Biochemist: A methionine sits in a loop amid the many charged residues of this site on the DUF3303 domain-containing protein from Saprospirales. The target reads: MPTYLIIEHFRAGKVRELYRRFDERGRMLPPGLHYLDSWINESVTTCYQLMESDSREALEEWMDHWKDLVDFEVVPVISSARAREKALGGAAKK

The starting antibody Fv reads: VH: EVKLDETGGGLVQPGRPMKLSCVASGFNSSKAWMNWVRQSPEKGLEWVAQILTKPGKYETYYSDSVKGRFTISRDDSKSSVYLQMNNLRAEDMGIYYCTSEQIRRNYWGQGTLVTVSA VL: DVVMTQTPLSLPVSLGDQASISCRSSQSVTTNNGFSYLHWYLQKPGQSPKLLIYKGSNLFSGVPDRFSGSGSGTDFTLKISRVEAEDLGVYFCSQDLDRPYTFGGGTKLEIK

Here is the predicted structure of the unmutated complex.
Amino acid sequence: MPTYLIIEHFRAGKVRELYRRFDERGRMLPPGLHYLDSWINESVTTCYQLMESDSREALEEWMDHWKDLVDFEVVPVISSARAREKALGGAAKK
Amino acid sequence: EVKLDETGGGLVQPGRPMKLSCVASGFNSSKAWMNWVRQSPEKGLEWVAQILTKPGKYETYYSDSVKGRFTISRDDSKSSVYLQMNNLRAEDMGIYYCTSEQIRRNYWGQGTLVTVSA
Amino acid sequence: DVVMTQTPLSLPVSLGDQASISCRSSQSVTTNNGFSYLHWYLQKPGQSPKLLIYKGSNLFSGVPDRFSGSGSGTDFTLKISRVEAEDLGVYFCSQDLDRPYTFGGGTKLEIK
Repeated sequence: MPTYLIIEHFRAGKVRELYRRFDERGRMLPPGLHYLDSWINESVTTCYQLMESDSREALEEWMDHWKDLVDFEVVPVISSARAREKALGGAAKK
Repeated sequence: EVKLDETGGGLVQPGRPMKLSCVASGFNSSKAWMNWVRQSPEKGLEWVAQILTKPGKYETYYSDSVKGRFTISRDDSKSSVYLQMNNLRAEDMGIYYCTSEQIRRNYWGQGTLVTVSA
Repeated sequence: DVVMTQTPLSLPVSLGDQASISCRSSQSVTTNNGFSYLHWYLQKPGQSPKLLIYKGSNLFSGVPDRFSGSGSGTDFTLKISRVEAEDLGVYFCSQDLDRPYTFGGGTKLEIK
């Protein structure tokens, strides 16, 4: 299942509204999109959120619920272990 | 193929009501924010109303020019969006388009003509 | 409300010419993070508007690459590298950063 790092840039002046919406509606995850974890910078301007989905469409459906409050960057990612395997071409020690 | 099909336009006298309908096909409209946009020679393109999805609690928004007179609604089981227009005025005349709003997808119907005349 | 001003109002061209259309907004439609909520539509005679370019510079599916969008903040430009007959019609810019969503007054691309 593909993994994405979602970088959520909160629009200026929208952080309070974002957390009110979250408290009221939750994450609004569609079927097939899985939240793994998230971290927010200390100044509360950016969220780094790890998600899994077989469907880019499910990810975009979720982003639609927040598109008035957040600018998104979507970064496909792999694990460090997988990255090592690719970089070493299968010659890597186990 | 994606289609938004507006109906319900026609000739109406000032002060009278009219209801527009929009039926979506070829995509799941229940996942899209839906809008009405109207077009007239005098004012050009003018956003009228918006309704959010079920996760957005079907919240509605209106332009100041129609607030209190128009009501947008949706029935996701019928893939339909409606615009109830009360107390119509001459300035409401134009072609009314139903539009779908998603982060990478934006579709417009062919429009339905509303003519307001005595 | 964000006022969208297009220039020119009418743009007469010969087929094969380059065309350039400007859209100016009364306040920035680009967020503090560099994302632009400015879109371009073409309305051909007797048709509804069709999306050409979204978020300033992204070509919508099926749009020929002779179309390009550029700009940020309050100034945006649509360019057509070689005008074809199917490109004739009225071009609109729009913003959906803030409600009410607003549109430019249109630019009519027509044959000289």

Structural biologist: All structures and outcomes here are computed predictions, untested by experiment. H: and L: mark the binder's heavy and light chains, target residues have no prefix, and numbering runs sequentially along each chain.

Biochemist: In CDR-L1, L:F35 rests against D71 and F72. What happens to binding if we go with L:F35Y?

Structural biologist: Predicted binding is roughly unchanged, so the start remains our reference, the best design so far. Tyrosine keeps the D71 contact, and its hydroxyl apparently adds little.

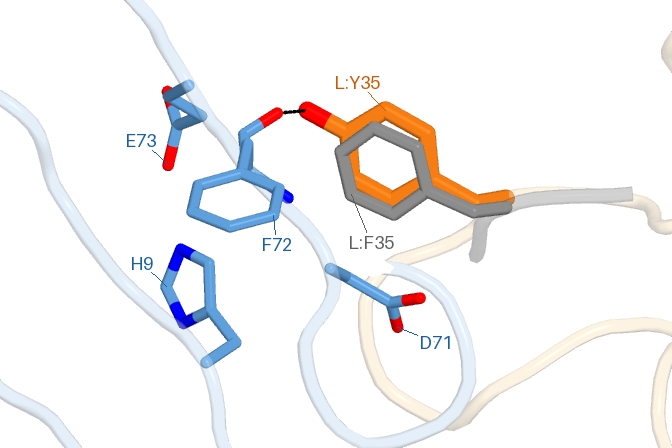
L:F35Y near H9, D71, F72 and E73, with the old side chain gray, the new one orange and target residues blue. Here and below, any dashes link polar atoms that lie close in one sampled model; the description keeps to bonds found in a majority of the models.

Biochemist: L:R99 in CDR-L3 grazes D68. I need a binder at least as good as the reference. Does L:R99Y clear that bar?

Structural biologist: No, it is predicted to fall far short. The variant can't be placed reliably, so contacts offer no explanation.

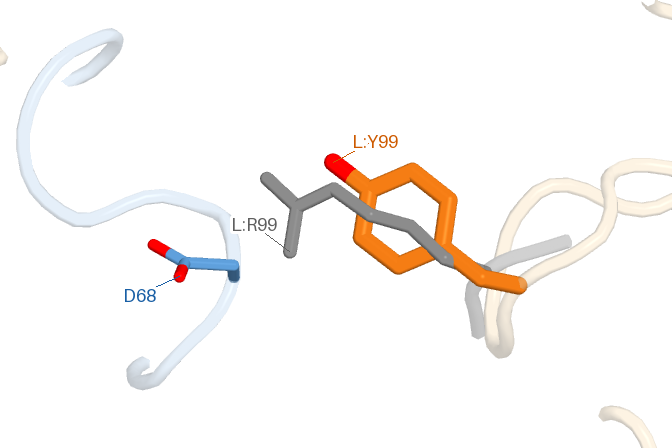
L:R99Y beside D68.

Biochemist: H:K31 in CDR-H1 forms a salt bridge with E61. What is the expected affinity change for H:K31I?

Structural biologist: None to speak of. Isoleucine still lies against E61, suggesting the charge pair is dispensable. We keep lysine.

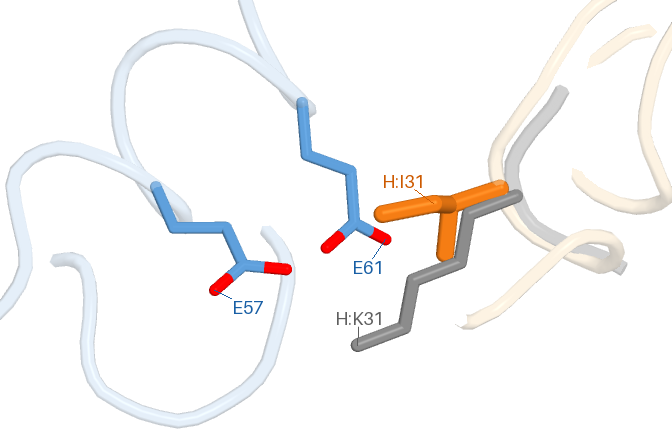
H:K31I with E57 and E61.

Biochemist: H:P55 in CDR-H2 touches M28 and H65. H:I103 in CDR-H3 touches M63 and D64, with a backbone hydrogen bond to the latter. What happens with H:P55F plus H:I103L?

Structural biologist: Modelled binding goes down. No dependable pose emerges, and neither swap can be blamed alone.

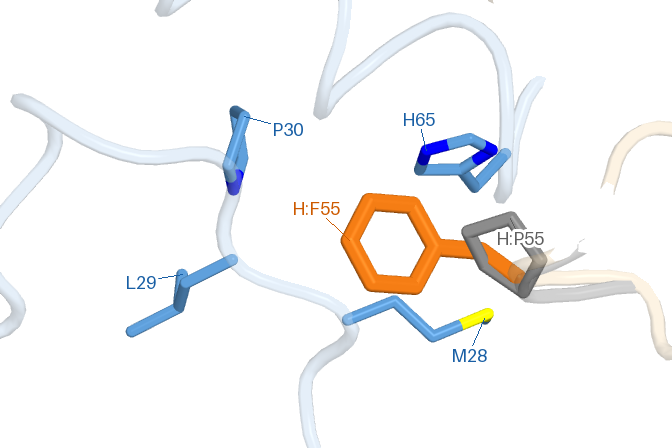
H:P55F with M28, L29, P30 and H65.

Biochemist: H:G56 in CDR-H2 skims R25 and M28, while H:R104 in CDR-H3 pairs with E60 near the like-charged R56. Is it correct that H:G56D with H:R104L outperforms the reference?

Structural biologist: No, predicted performance is on par, so neither is kept. Aspartate gains a salt bridge to R25 and a hydrogen bond to H65, while leucine hardly reaches E60. Gains and losses may cancel.

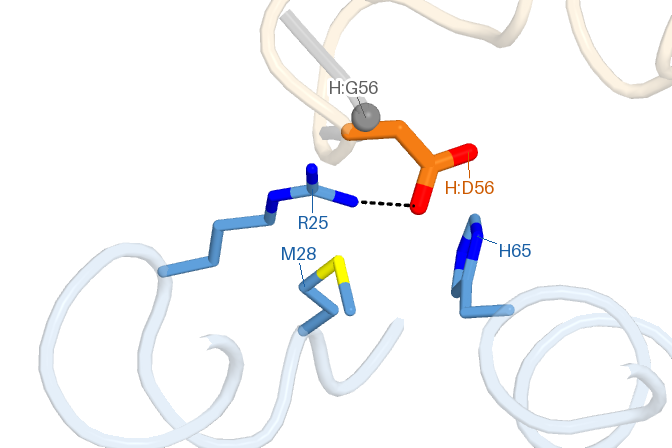
H:G56D with R25, M28 and H65.

Biochemist: L:Y37 in CDR-L1 leans on R11 and hydrogen-bonds to it and D71. What if we go with L:Y37R?

Structural biologist: Predicted binding improves, and this becomes the reference. Arginine forms a salt bridge with D71 and hydrogen-bonds to the backbone of K67 and V70. Its several donors probably suit this cluster of oxygens enough to offset having R11 nearby. Elsewhere, L:F35 gains contact with E73, and L:D98 pairs with R11.

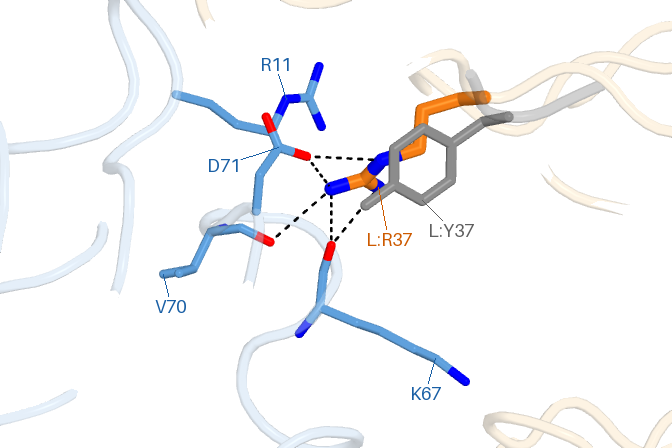
L:Y37R among R11, K67, V70 and D71.

Biochemist: H:P55 sits against M28 and H65, and L:L97 in CDR-L3 holds R11 through packing and a backbone hydrogen bond. Does H:P55L with L:L97G at least match the reference?

Structural biologist: No, it falls short in the predictions. The new leucine keeps proline's partners, while glycine retains only the backbone bond. L:T31 also loses R11 and D71. These losses may outweigh new contacts from H:W33 and H:T53, though the two swaps aren't separated here.

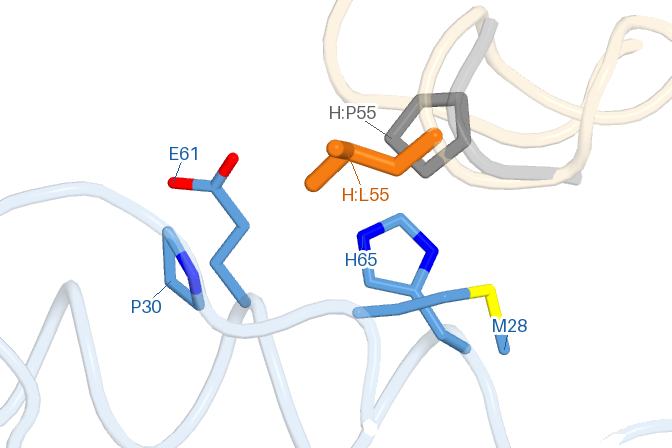
H:P55L with M28, P30, E61 and H65.

Biochemist: L:D98 in CDR-L3 makes salt bridges with R11 and K14. What affinity change is expected for L:D98Y?

Structural biologist: A large decrease. There is no trustworthy pose, but removing the negative partner of two positive residues is a plausible cause.

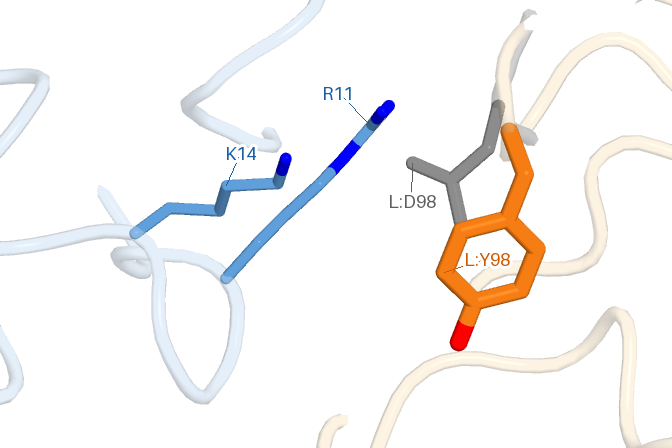
L:D98Y beside R11 and K14.

Biochemist: In CDR-H3, H:Q102 now only brushes D64 and K67, and H:R104 still pairs with E60 near R56. What happens in the variant with H:Q102R and H:R104Y?

Structural biologist: Predicted binding rises sharply, and both swaps join the reference. H:R102 forms salt bridges with E57 and D64, while H:Y104 lies against E60 and M63. H:I103 gains K67 and F72, and H:R105 pairs with E60, although H:W33 loses H65 and L:R99 loses a bridge to D68. Positive charge seems better placed among these helical acids, away from R56, but this variant can't divide the credit.

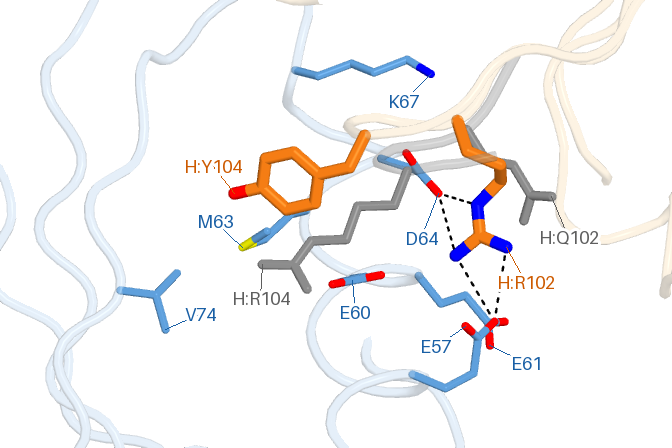
H:Q102R and H:R104Y with target residues including E57, E60, M63 and D64.

Biochemist: H:R102 now bridges E57 and D64. Is it fair to say H:R102N outperforms the reference?

Structural biologist: No, it is predicted to underperform badly. Asparagine manages only a hydrogen bond to D64, and H:R105 loses its bridge to E57. That suggests arginine's charge and reach matter here.

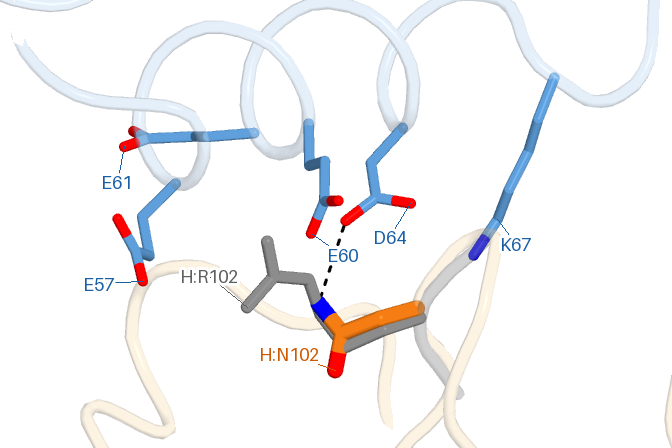
H:R102N with E57, E60, E61, D64 and K67.

Biochemist: L:R99 is again just grazing D68. What happens if we go with L:R99Y in this reference?

Structural biologist: Modelled binding gets weaker. Tyrosine finds no lasting partner. Arginine's charge may help near D68, but so faint a contact doesn't settle the reason.

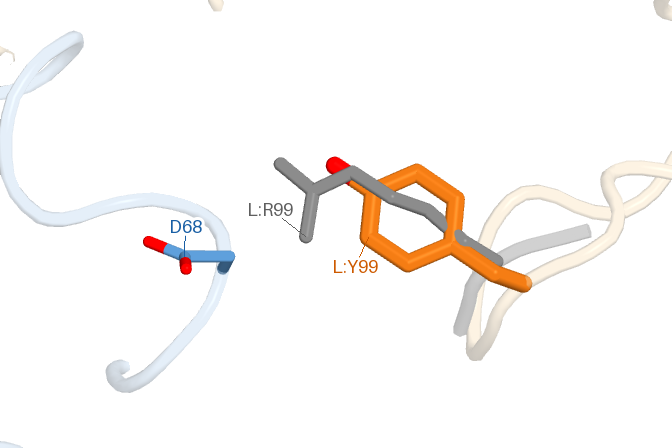
L:R99Y and the target's D68.

Biochemist: L:N33 in CDR-L1 nestles against H9 and D71, hydrogen-bonding to D71 and the backbone of H9 and F10. Is L:N33S at least as good as the reference?

Structural biologist: Yes, it is predicted to match it, though we keep asparagine. Serine retains only the packing against H9, so those hydrogen bonds may bring little net benefit over bonds to water.

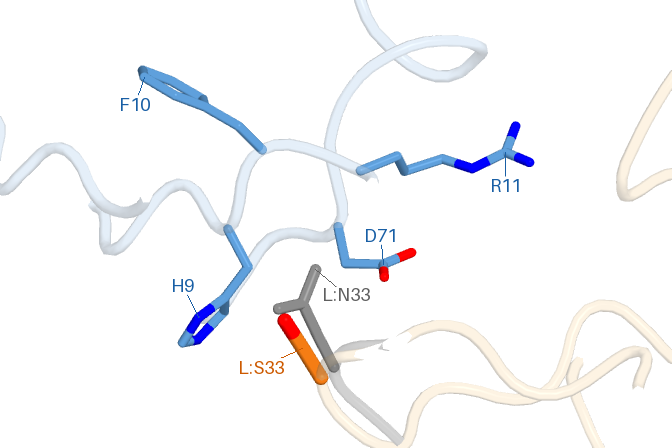
L:N33S with H9, F10, R11 and D71.

Biochemist: H:R102 pairs with E57 and D64, and L:L97 holds R11. What is the expected affinity change for H:R102K with L:L97F?

Structural biologist: A decrease. Phenylalanine preserves the R11 contacts, but lysine bridges only D64, and H:R105 also loses E57. Arginine's broader charged group may span two acids better, although L:L97F could contribute to the drop.

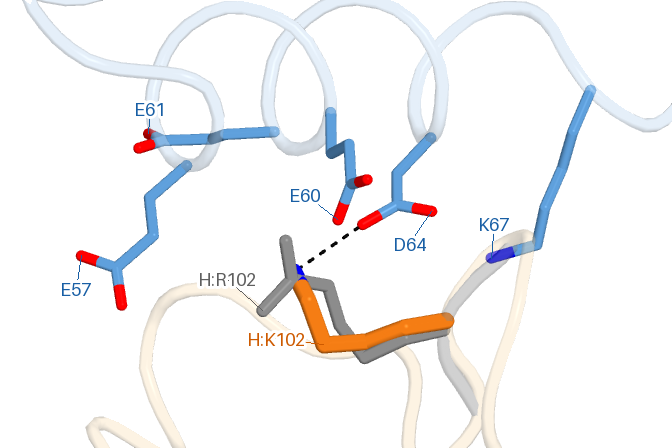
H:R102K with E57, E60, E61, D64 and K67.

Biochemist: H:K57 in CDR-H2 touches R25, and L:D98 pairs with R11 and K14. What happens with H:K57Y plus L:D98E?

Structural biologist: Binding is predicted to go down. Tyrosine lies against E24 and R25 and hydrogen-bonds to the E24 backbone, while glutamate keeps both salt bridges. The contacts don't explain the loss.

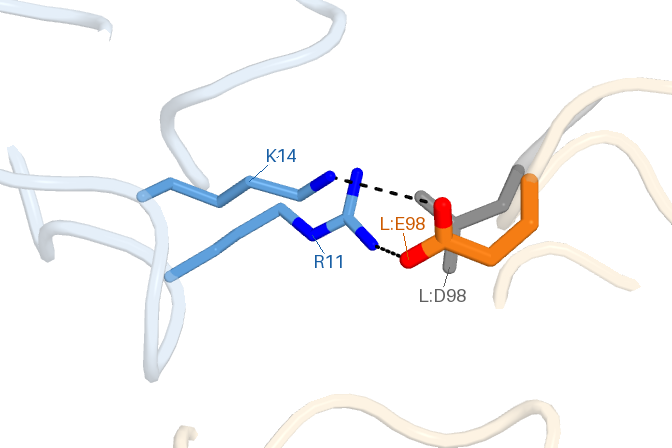
L:D98E beside R11 and K14.

Biochemist: H:P55 still rests on M28 and H65. Does H:P55L alone outperform the reference?

Structural biologist: No, its predicted binding is far weaker. Leucine touches the same residues, so the contacts give no reason. Proline's ring may hold the loop in shape, which would fit the decline in every variant replacing it.

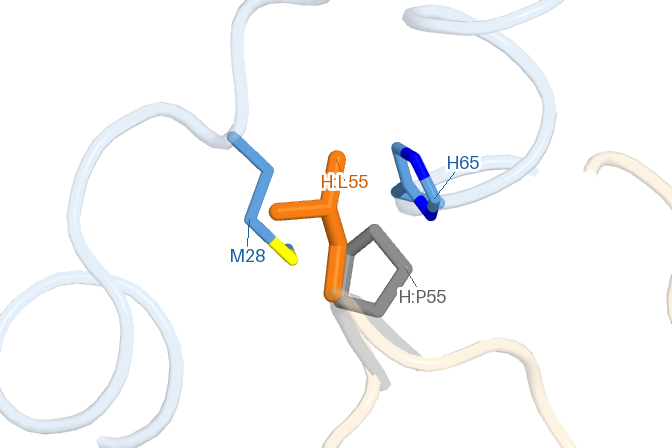
H:P55L with M28 and H65.

Biochemist: Next door, H:G56 scarcely reaches R25 and M28. What if we go with H:G56L?

Structural biologist: Predicted binding improves, making this the reference. Leucine settles against R21 and M28, the loop methionine. It probably covers greasy surface on the methionine and the arginine's stem that glycine leaves exposed.

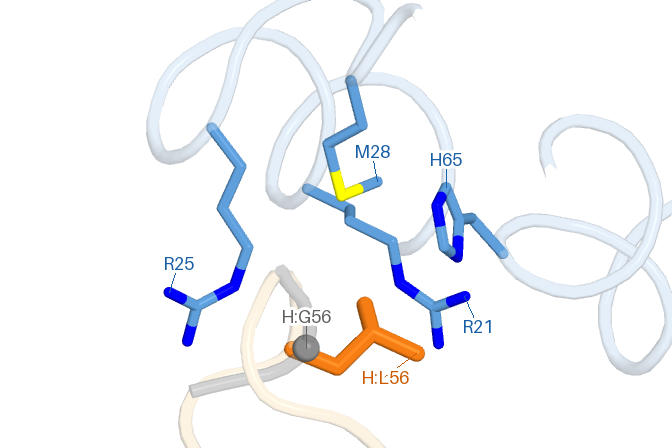
H:G56L among R21, R25, M28 and H65.

Biochemist: L:R37 engages D71 and the backbone of K67 and V70, but sits near the positive R11. Does L:R37F at least equal the reference?

Structural biologist: No, it is expected to fall short. Phenylalanine rests on R11 but makes none of those polar bonds, and L:L97 and L:D98 lose their hold on R11. Although H:K31 gains a bridge to E57, relieving the repulsion apparently doesn't repay the lost network.

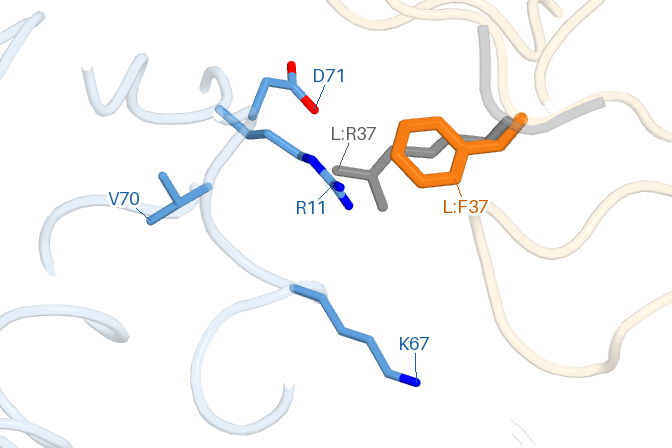
L:R37F among R11, K67, V70 and D71.

Biochemist: Which design comes out best overall?

Structural biologist: The one carrying L:Y37R, H:Q102R, H:R104Y and H:G56L. It is predicted to bind far better than the start, with a confidently modelled interface. It reads: VH: EVKLDETGGGLVQPGRPMKLSCVASGFNSSKAWMNWVRQSPEKGLEWVAQILTKPLKYETYYSDSVKGRFTISRDDSKSSVYLQMNNLRAEDMGIYYCTSERIYRNYWGQGTLVTVSA VL: DVVMTQTPLSLPVSLGDQASISCRSSQSVTTNNGFSRLHWYLQKPGQSPKLLIYKGSNLFSGVPDRFSGSGSGTDFTLKISRVEAEDLGVYFCSQDLDRPYTFGGGTKLEIK

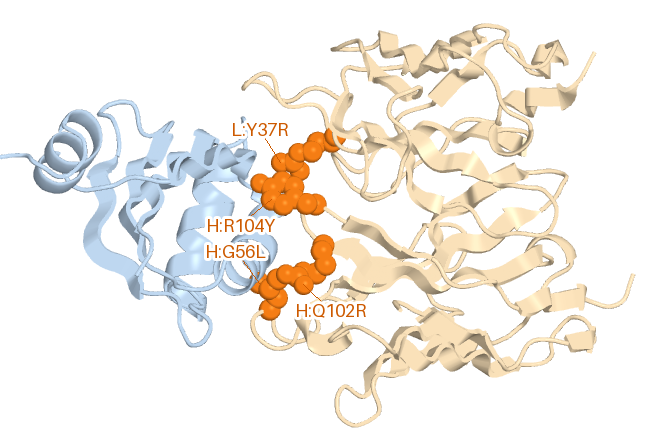
The final complex, with the target pale blue, the binder pale orange and side chains that differ from the start as orange spheres.

Biochemist: So what does this target want from a binder?

Structural biologist: The predictions favor charges matched to each patch. The helical acids E57, E60 and D64 suit arginines at H:102 and H:105, with H:I103 and H:Y104 covering M63. D71 and the nearby backbone suit arginine at L:37, while R11 and K14 suit aspartate at L:98. Around M28, the preference is for proline at H:55 beside a nonpolar leucine at H:56. H:31, L:33 and L:35 tolerate the swaps tried.

The predictions argue against replacing H:P55, putting a short neutral residue at H:102, or placing aromatic rings at L:37, L:98 or L:99 instead of their charged side chains.